A nanobody against the sporulation protein YabP

The surface that this nanobody covers on YabP, a sporulation protein from Eubacteriales, is made of β-strands and a short helix near the C-terminus. It offers hydrophobic side chains, a few charges and backbone groups open to hydrogen bonding.

The target sequence is: MEKTQNTMSGHKLIMDARKEARITGVEKVISFEPDLVFLITEAGKMKITGKDMHMTNLDIEKGLLDLTGKVDCICYMTDKENGTFSIKRLFK

The starting nanobody is: QVQLQESGGGLVQAGGSLRLSCAASGHTISNYHMGWFRQAPGKEREFVGAILAVGGITSYADSVKDRFTISRDNAKNTVYLEMNNLKPEDTAVYYCAAREVPTGLSSGPRGLLYWGQGTQVTVSS

The two are predicted to dock like this:
């Protein structure tokens, strides 16, 4: 109940067999594509690459994203990332 | 459903300036990535720039970088494209686009995408 720790990060990544993932602390889904997911999380910008990724649950109020698919790479991005390519994909 | 209407296009001499507006109706743009594209006759529509729904982050095509500025005014539900030092190669129909930031599964994992009707910009030499 009052176990809601103010200092504890709510961002977690739980991956099962490289086929399913649950991500908490998600603030926004910037982009979700079958090969590329960009998120804003409590711990920063997160990029996931893979194949046949599908969003199976999204609840931004709870900060929860569930996906399936073959996850290849997970990284946290700095502001140095080239956002031009990812940004224009938002409109395709 | 979002409707987008561009305005502010017209004829301008090279070196001049023009500000395009994209007024949205139906939904507020606060939860939308907003973009500008352009299409010259006989060419494919090309990316000009965008402003994300988050943090005011902008990105521009190399051909317009440092000459064009995108801004948004959520209170007026409008996004702007300020174009300076215009060149004849900037001549095109300019389109506004809005990509919804998904908050649940109902709009799909990418969110819905809307396009405006376009406004003509002609830059004479």
């Amino acid at each position: 109940m009052e176990k809601t720790q103010n200092t504890m990060s709510g961002h977690k990544l739980i991956m099962d067999a490289r086929k399913e993932a649950r991500i908490t602390g998600v603030e926004k889904v910037i982009s979700f594509e079958p090969d590329l997911v960009f998120l804003i999380t409590e711990a920063g910008k997160m990029k996931i690459t893979g194949k046949d990724m599908h969003m199976t649950n999204l609840d931004i109020e709870k900060g929860l994203l569930d996906l399936t698919g073959k996850v290849d790479c997970i990284c946290y991005m700095t502001d140095k990332e080239n956002g031009t390519f990812s940004i224009k994909r938002l409109f395709k | 459903q979002v409707q987008l209407q561009e305005s502010g296009g017209g004829l301008v001499q090279a070196g001049g300036s023009l500000r395009l507006s994209c007024a949205a109706s139906g939904h507020t743009i606060s939860n939308y990535h907003m973009g500008w594209f352009r299409q010259a006759p006989g060419k494919e529509r090309e990316f000009v720039g965008a402003i994300l729904a988050v943090g005011g982050i902008t990105s521009y095509a190399d051909s317009v970088k440092d000459r064009f500025t995108i801004s948004r005014d959520n209170a007026k539900n409008t996004v702007y494209l300020e174009m300076n030092n215009l060149k004849p190669e900037d001549t095109a129909v300019y389109y506004c686009a809005a990509r919804e930031v998904p908050t649940g599964l109902s709009s799909g994992p990418r969110g819905l995408l809307y396009w405006g009707q376009g406004t003509q910009v002609t830059v004479s030499s």

Residues are numbered sequentially along each chain, not by an antibody scheme. The binder's CDR3 loop lies across the target strands at K28 to E33 and M55 to D59, while CDR2, the framework and both ends of CDR3 gather around target I87 to F91. All structures and outcomes here are computed predictions, not laboratory measurements. Each trial mutates the reference, the best design so far, and is compared with it.

In the first trial, the predicted effect of V101W with L105S on binding is unfavorable. In the reference, these CDR3 residues rest on the target strands, V101 against K28 and L105 against M55 and N57. The variant cannot be placed reliably, and either the added bulk or the lost hydrophobic surface could be responsible.

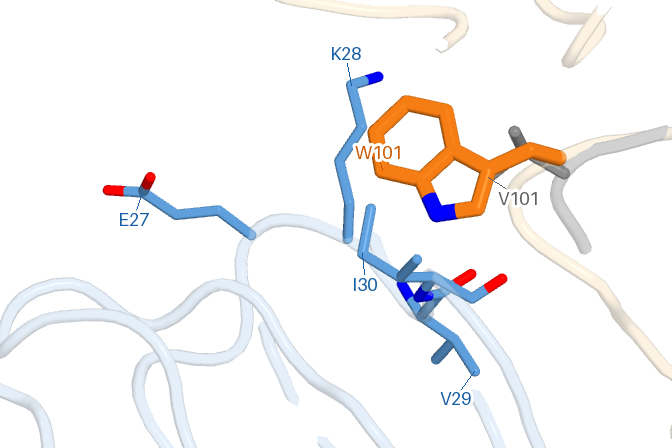
V101W is laid onto the earlier pose, with the old side chain gray, the new one orange and target E27, K28, V29 and I30 blue. Dashes in these pictures mark polar contacts in a single prediction; only those that persist from model to model count as bonds in the text.

Weaker binding is computed for N31Q in CDR1 with R110H in CDR3. Binder N31 only grazes target K28, whereas R110 forms a salt bridge with target E33 and hydrogen bonds to the backbone of R89 and K92. Histidine lacks arginine's reach and dependable charge, but the variant's pose is uncertain and neither mutation is isolated.

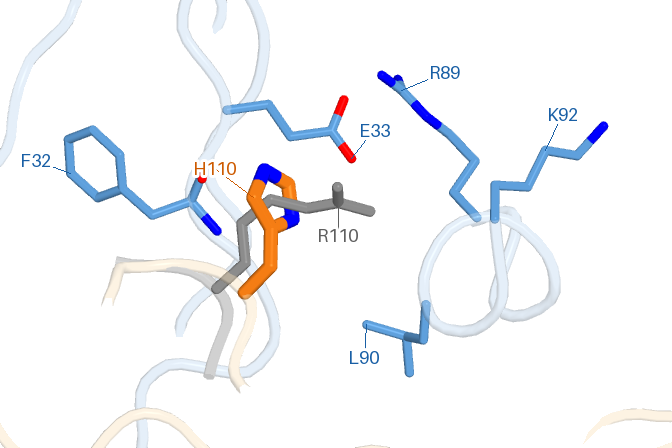
R110H is shown with target F32, E33, R89, L90 and K92.

The T58D mutation in CDR2 is predicted to be about neutral for binding. Threonine has no lasting contact with the target, and aspartate merely brushes target I87. The starting design remains the reference.

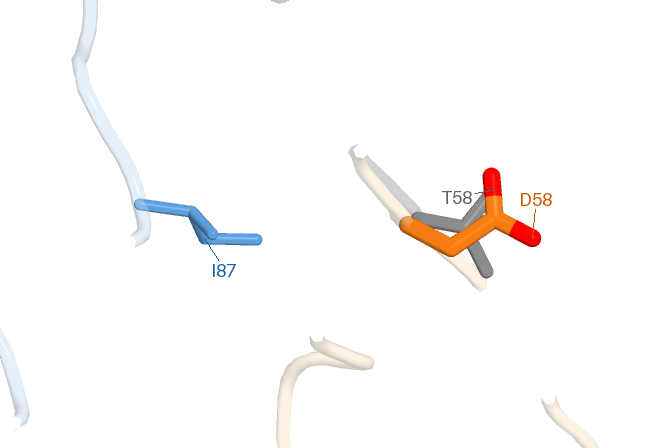
T58D is shown beside target I87.

The modelled effect of T103I in CDR3 on binding is unfavorable. Threonine lies against target I60, and their backbones share a hydrogen bond. Isoleucine could in principle keep that bond, yet no dependable pose emerges, which suggests that threonine's smaller size or its hydroxyl matters.

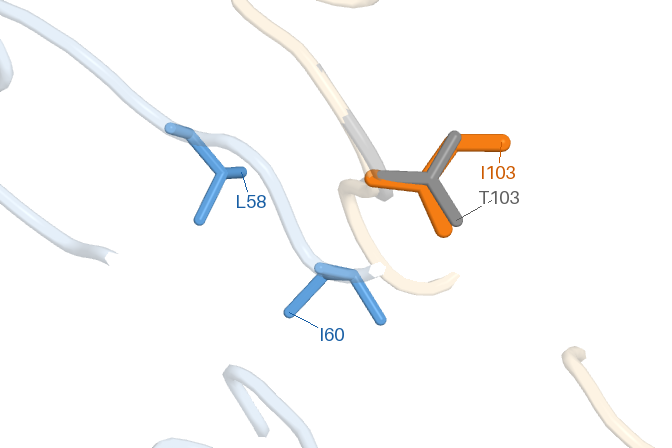
T103I is shown near target L58 and I60.

For L52Y with V54S, both in CDR2, the computed binding is weaker. The original leucine touches target I87, and the valine touches target K28. Tyrosine adds a large ring and serine removes nonpolar surface, but the uncertain placement of the variant leaves the cause open.

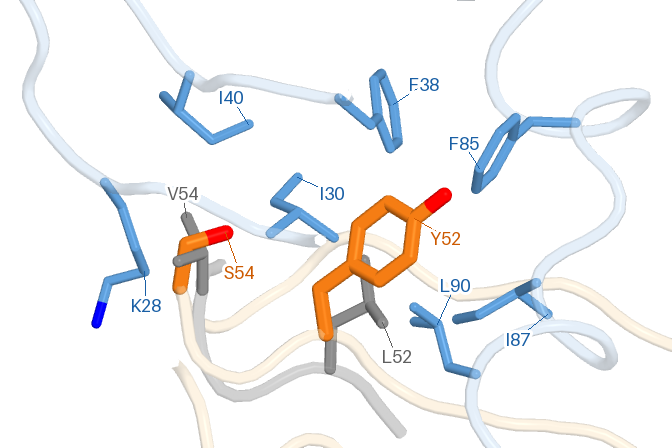
L52Y and V54S appear among target residues including K28, I40, F85 and I87.

The G104P mutation in CDR3 is expected to hurt binding. Glycine scarcely reaches target L58, and the proline variant has no reliable pose. Proline restricts the backbone and removes its amide hydrogen, which may disturb the loop where binder T103 bonds to the target.

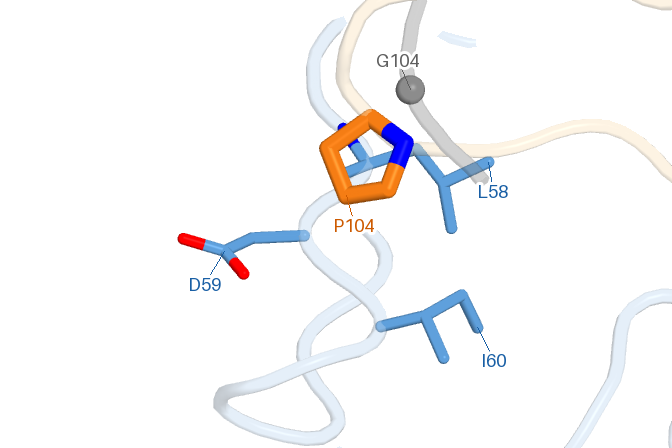
G104P is laid onto the earlier pose beside target L58, D59 and I60.

At the same position, G104K has a favorable predicted effect on binding. Where glycine offered almost no contact, lysine forms a salt bridge with target D59, a plausible source of the gain. The loop evidently accepts a flexible side chain here. This variant becomes the reference.

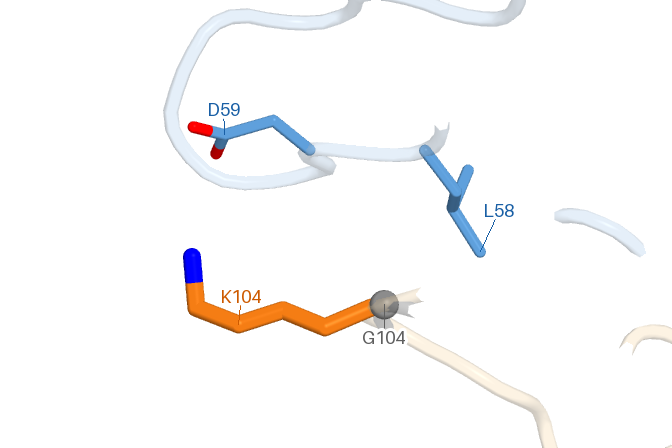
G104K is shown with target L58 and D59.

Computed binding weakens with R99E in CDR3. Arginine lies against target L90 and F91 and hydrogen bonds to the backbone of L90 and K92. Glutamate keeps the packing but bonds to the F91 backbone instead, and binder K104 loses its salt bridge. A negative charge probably suits the carbonyl-rich end of the target helix poorly.

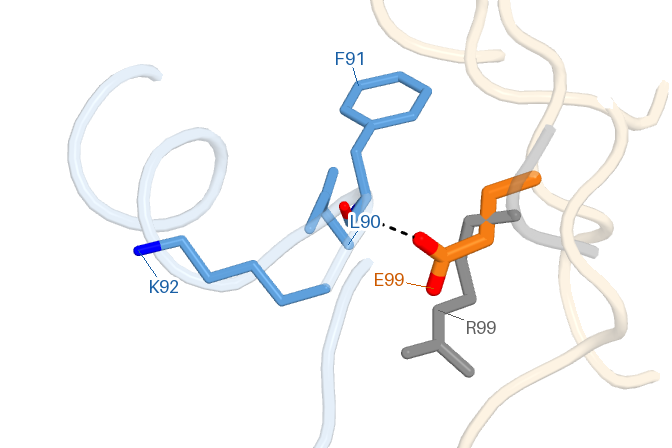
R99E is shown with target L90, F91 and K92.

The L52Q mutation in CDR2 is predicted to help binding. Glutamine touches target F85 and I87 just as leucine does, and binder A50 gains contact with I87. Several interactions disappear, including the bridge from binder K104 to target D59, so the contacts do not readily explain the gain. Q52 joins K104 in the reference.

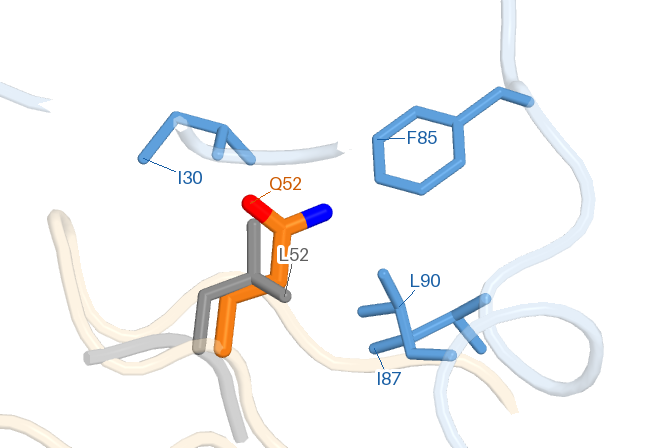
L52Q is shown among target I30, F85, I87 and L90.

The predicted effect of H33N in CDR1 on binding is strongly unfavorable. Histidine hydrogen bonds to the backbone of target I30 and touches L90. Asparagine touches target I87 and L90 but lacks that bond, and binder A50 and V54 lose hydrophobic contacts. The shorter side chain may be unable to reach the strand.

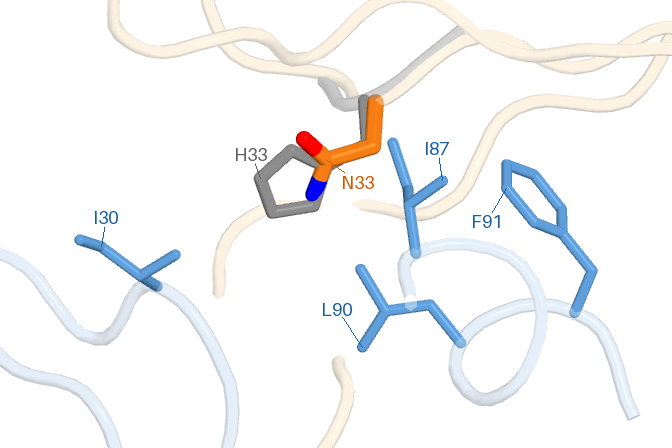
H33N is shown with target I30, I87, L90 and F91.

Much weaker binding is computed for L105Q in CDR3. Glutamine retains leucine's contacts with target M55 and T56 and adds hydrogen bonds to the backbone of M55 and L58. Elsewhere, binder A50 parts from target F91, and binder S59 from target I87. The new bonds may not repay the cost of removing a polar amide from water.

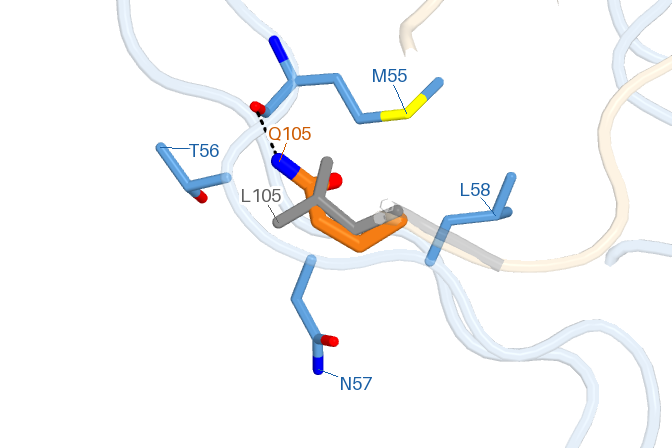
L105Q is shown along target M55, T56, N57 and L58.

Together, A50L and T58D in CDR2 are predicted to help binding. Leucine keeps alanine's contacts with target I87 and F91 and also reaches K88. Aspartate, replacing an unengaged threonine, settles against target S86 and I87, hydrogen bonding to S86 and the I87 backbone. T58D was about neutral earlier, so its role may depend on its neighbors, but the credit cannot be divided. Both mutations enter the reference.

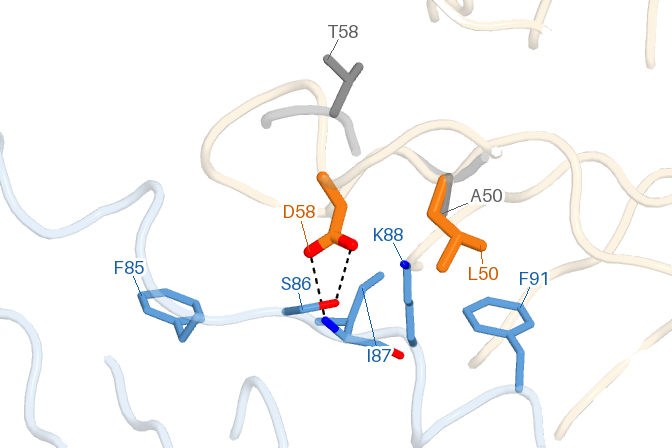
A50L and T58D are shown with target F85, S86, I87, K88 and F91.

The modelled effect of D58F on binding is unfavorable. Phenylalanine cannot make aspartate's hydrogen bonds to target S86 and I87 and finds no stable contact of its own. Binder L50 also loses target K88, although binder Q52 gains bonds to the target loop. This supports a useful role for aspartate in the reference.

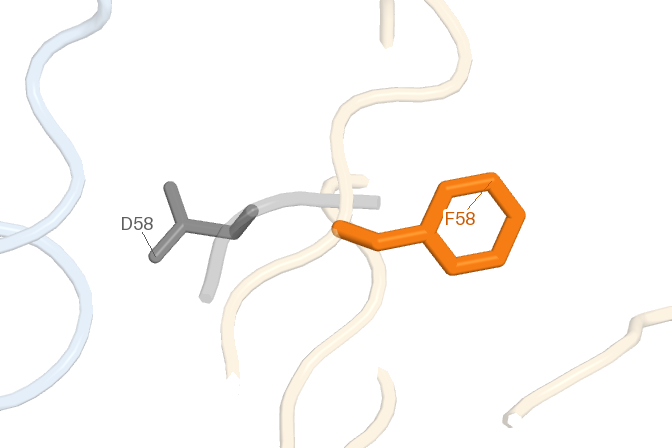
D58F is shown with the old binder laid onto the new pose and no target residue near enough to draw.

For T103P with R110N in CDR3, computed binding is much weaker. Proline lacks an amide hydrogen and could upset the backbone pairing with target I60. Asparagine cannot reproduce arginine's salt bridge with target E33. The variant has no trustworthy pose, and either mutation or both may be the cause.

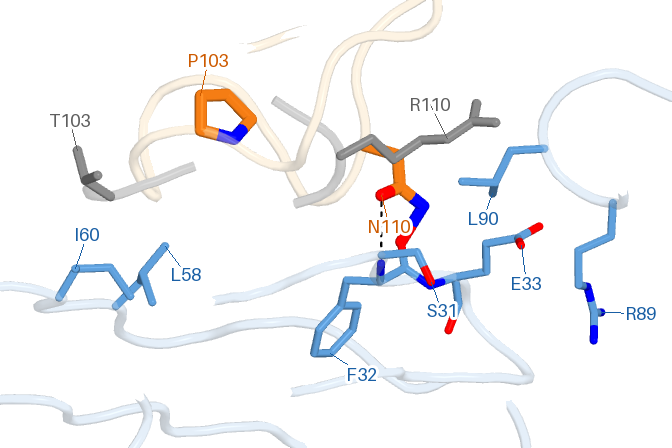
R110N and T103P appear with target residues including E33, L58, I60 and R89.

The CDR3 pair A98L and L105F is expected to hurt binding. Binder position 98 only skims target F91 before and after. Phenylalanine at 105 preserves the contacts with target M55 and T56 and the backbone bond to L58, and adds N57. These contacts do not account for the decline.

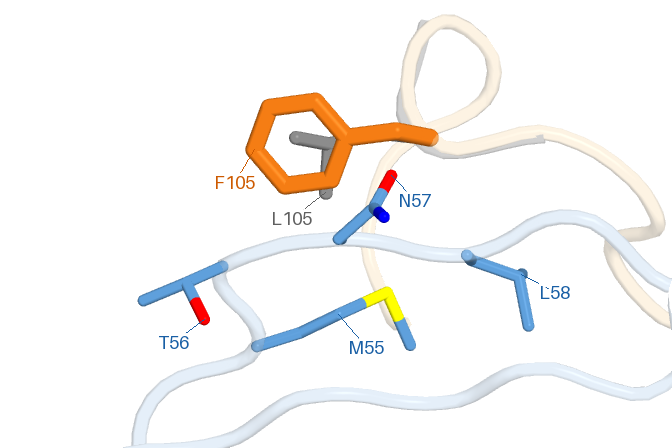
L105F is shown along target M55, T56, N57 and L58.

H33I in CDR1 has a strongly unfavorable predicted effect on binding. In the reference, histidine sits against target I30, I87 and F91 while bonding to the I30 backbone. The isoleucine side chain cannot form that bond, and the variant is not reliably placed. Taken with H33N, this suggests that the site needs both the ring's shape and its hydrogen bond.

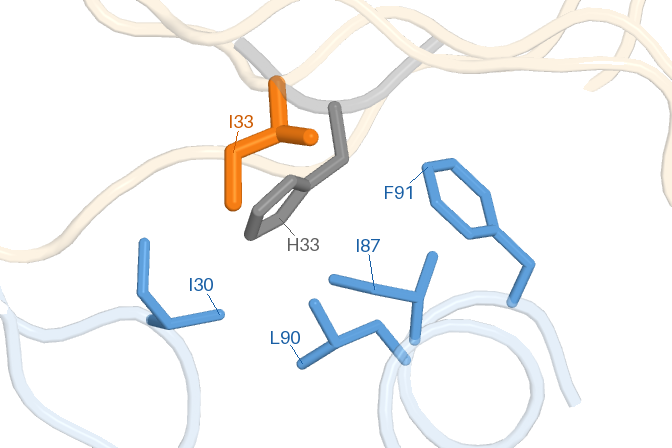
H33I is shown with target I30, I87, L90 and F91.

Computed binding falls sharply with P102L in CDR3. Proline contacts target V29 and L58, whereas leucine contacts M55 and L58. Along the loop, binder V101 leaves target K28, binder P109 leaves target F32, and binder L105 loses its backbone bond. Proline's rigidity probably helps hold CDR3 across both strands.

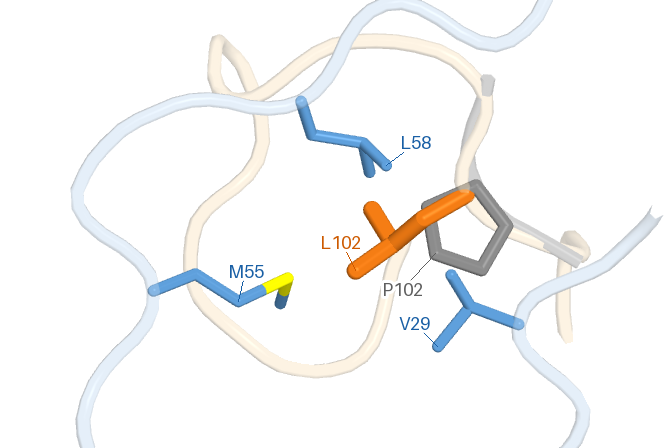
P102L is shown with target V29, M55 and L58.

The L113R mutation in CDR3 is predicted to hurt binding greatly. Both side chains touch target F91, and the only contact lost is the packing of binder D58 against target I87. That scarcely explains so large an effect, which may instead reflect the cost of burying a charge beside the hydrophobic ring.

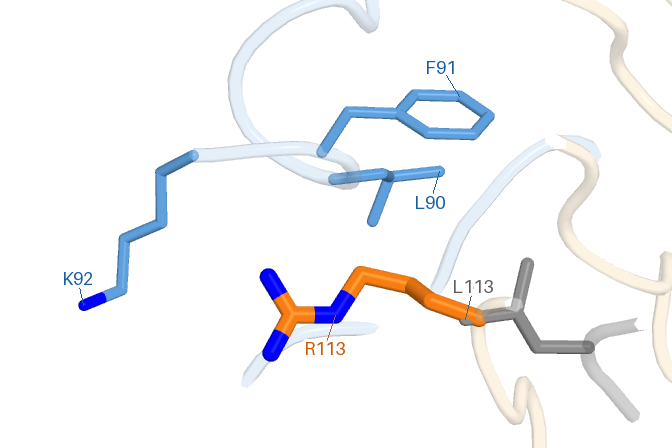
L113R is shown with target L90, F91 and K92.

The best design carries A50L, L52Q, T58D and G104K. Its interface is modelled with confidence, and its predicted binding is far better than that of the starting nanobody.

Its sequence is: QVQLQESGGGLVQAGGSLRLSCAASGHTISNYHMGWFRQAPGKEREFVGLIQAVGGIDSYADSVKDRFTISRDNAKNTVYLEMNNLKPEDTAVYYCAAREVPTKLSSGPRGLLYWGQGTQVTVSS

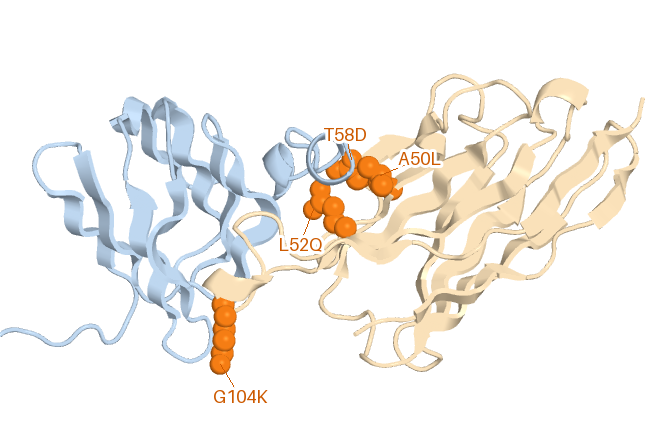
The final complex is shown with the target pale blue, the binder pale orange and the side chains that differ from the start as orange spheres.

Against YabP, the predictions favor a hydrophobic cradle for target F91, built from binder F37, L50, A97 and L113. Around it they favor precisely placed polar groups: H33 for the backbone of target I30, R99 for the helix end, D58 for target S86 and I87 when L50 and Q52 are present, and probably R110 for target E33, though that residue changes only in paired mutations. Along the target strands they prefer rigid P102, small T103 and aliphatic L105 in the binder. Glutamine at binder position 52 and lysine at 104 are also favored, although the first gain is unexplained and the lysine's salt bridge does not persist.

The predictions argue against proline at binder position 104, a negative charge at 99, a positive charge at 113, an aromatic ring at 58, a polar residue at 105, and replacing H33 or P102. They favor side chains that match the local shape and polarity over those that merely add contacts.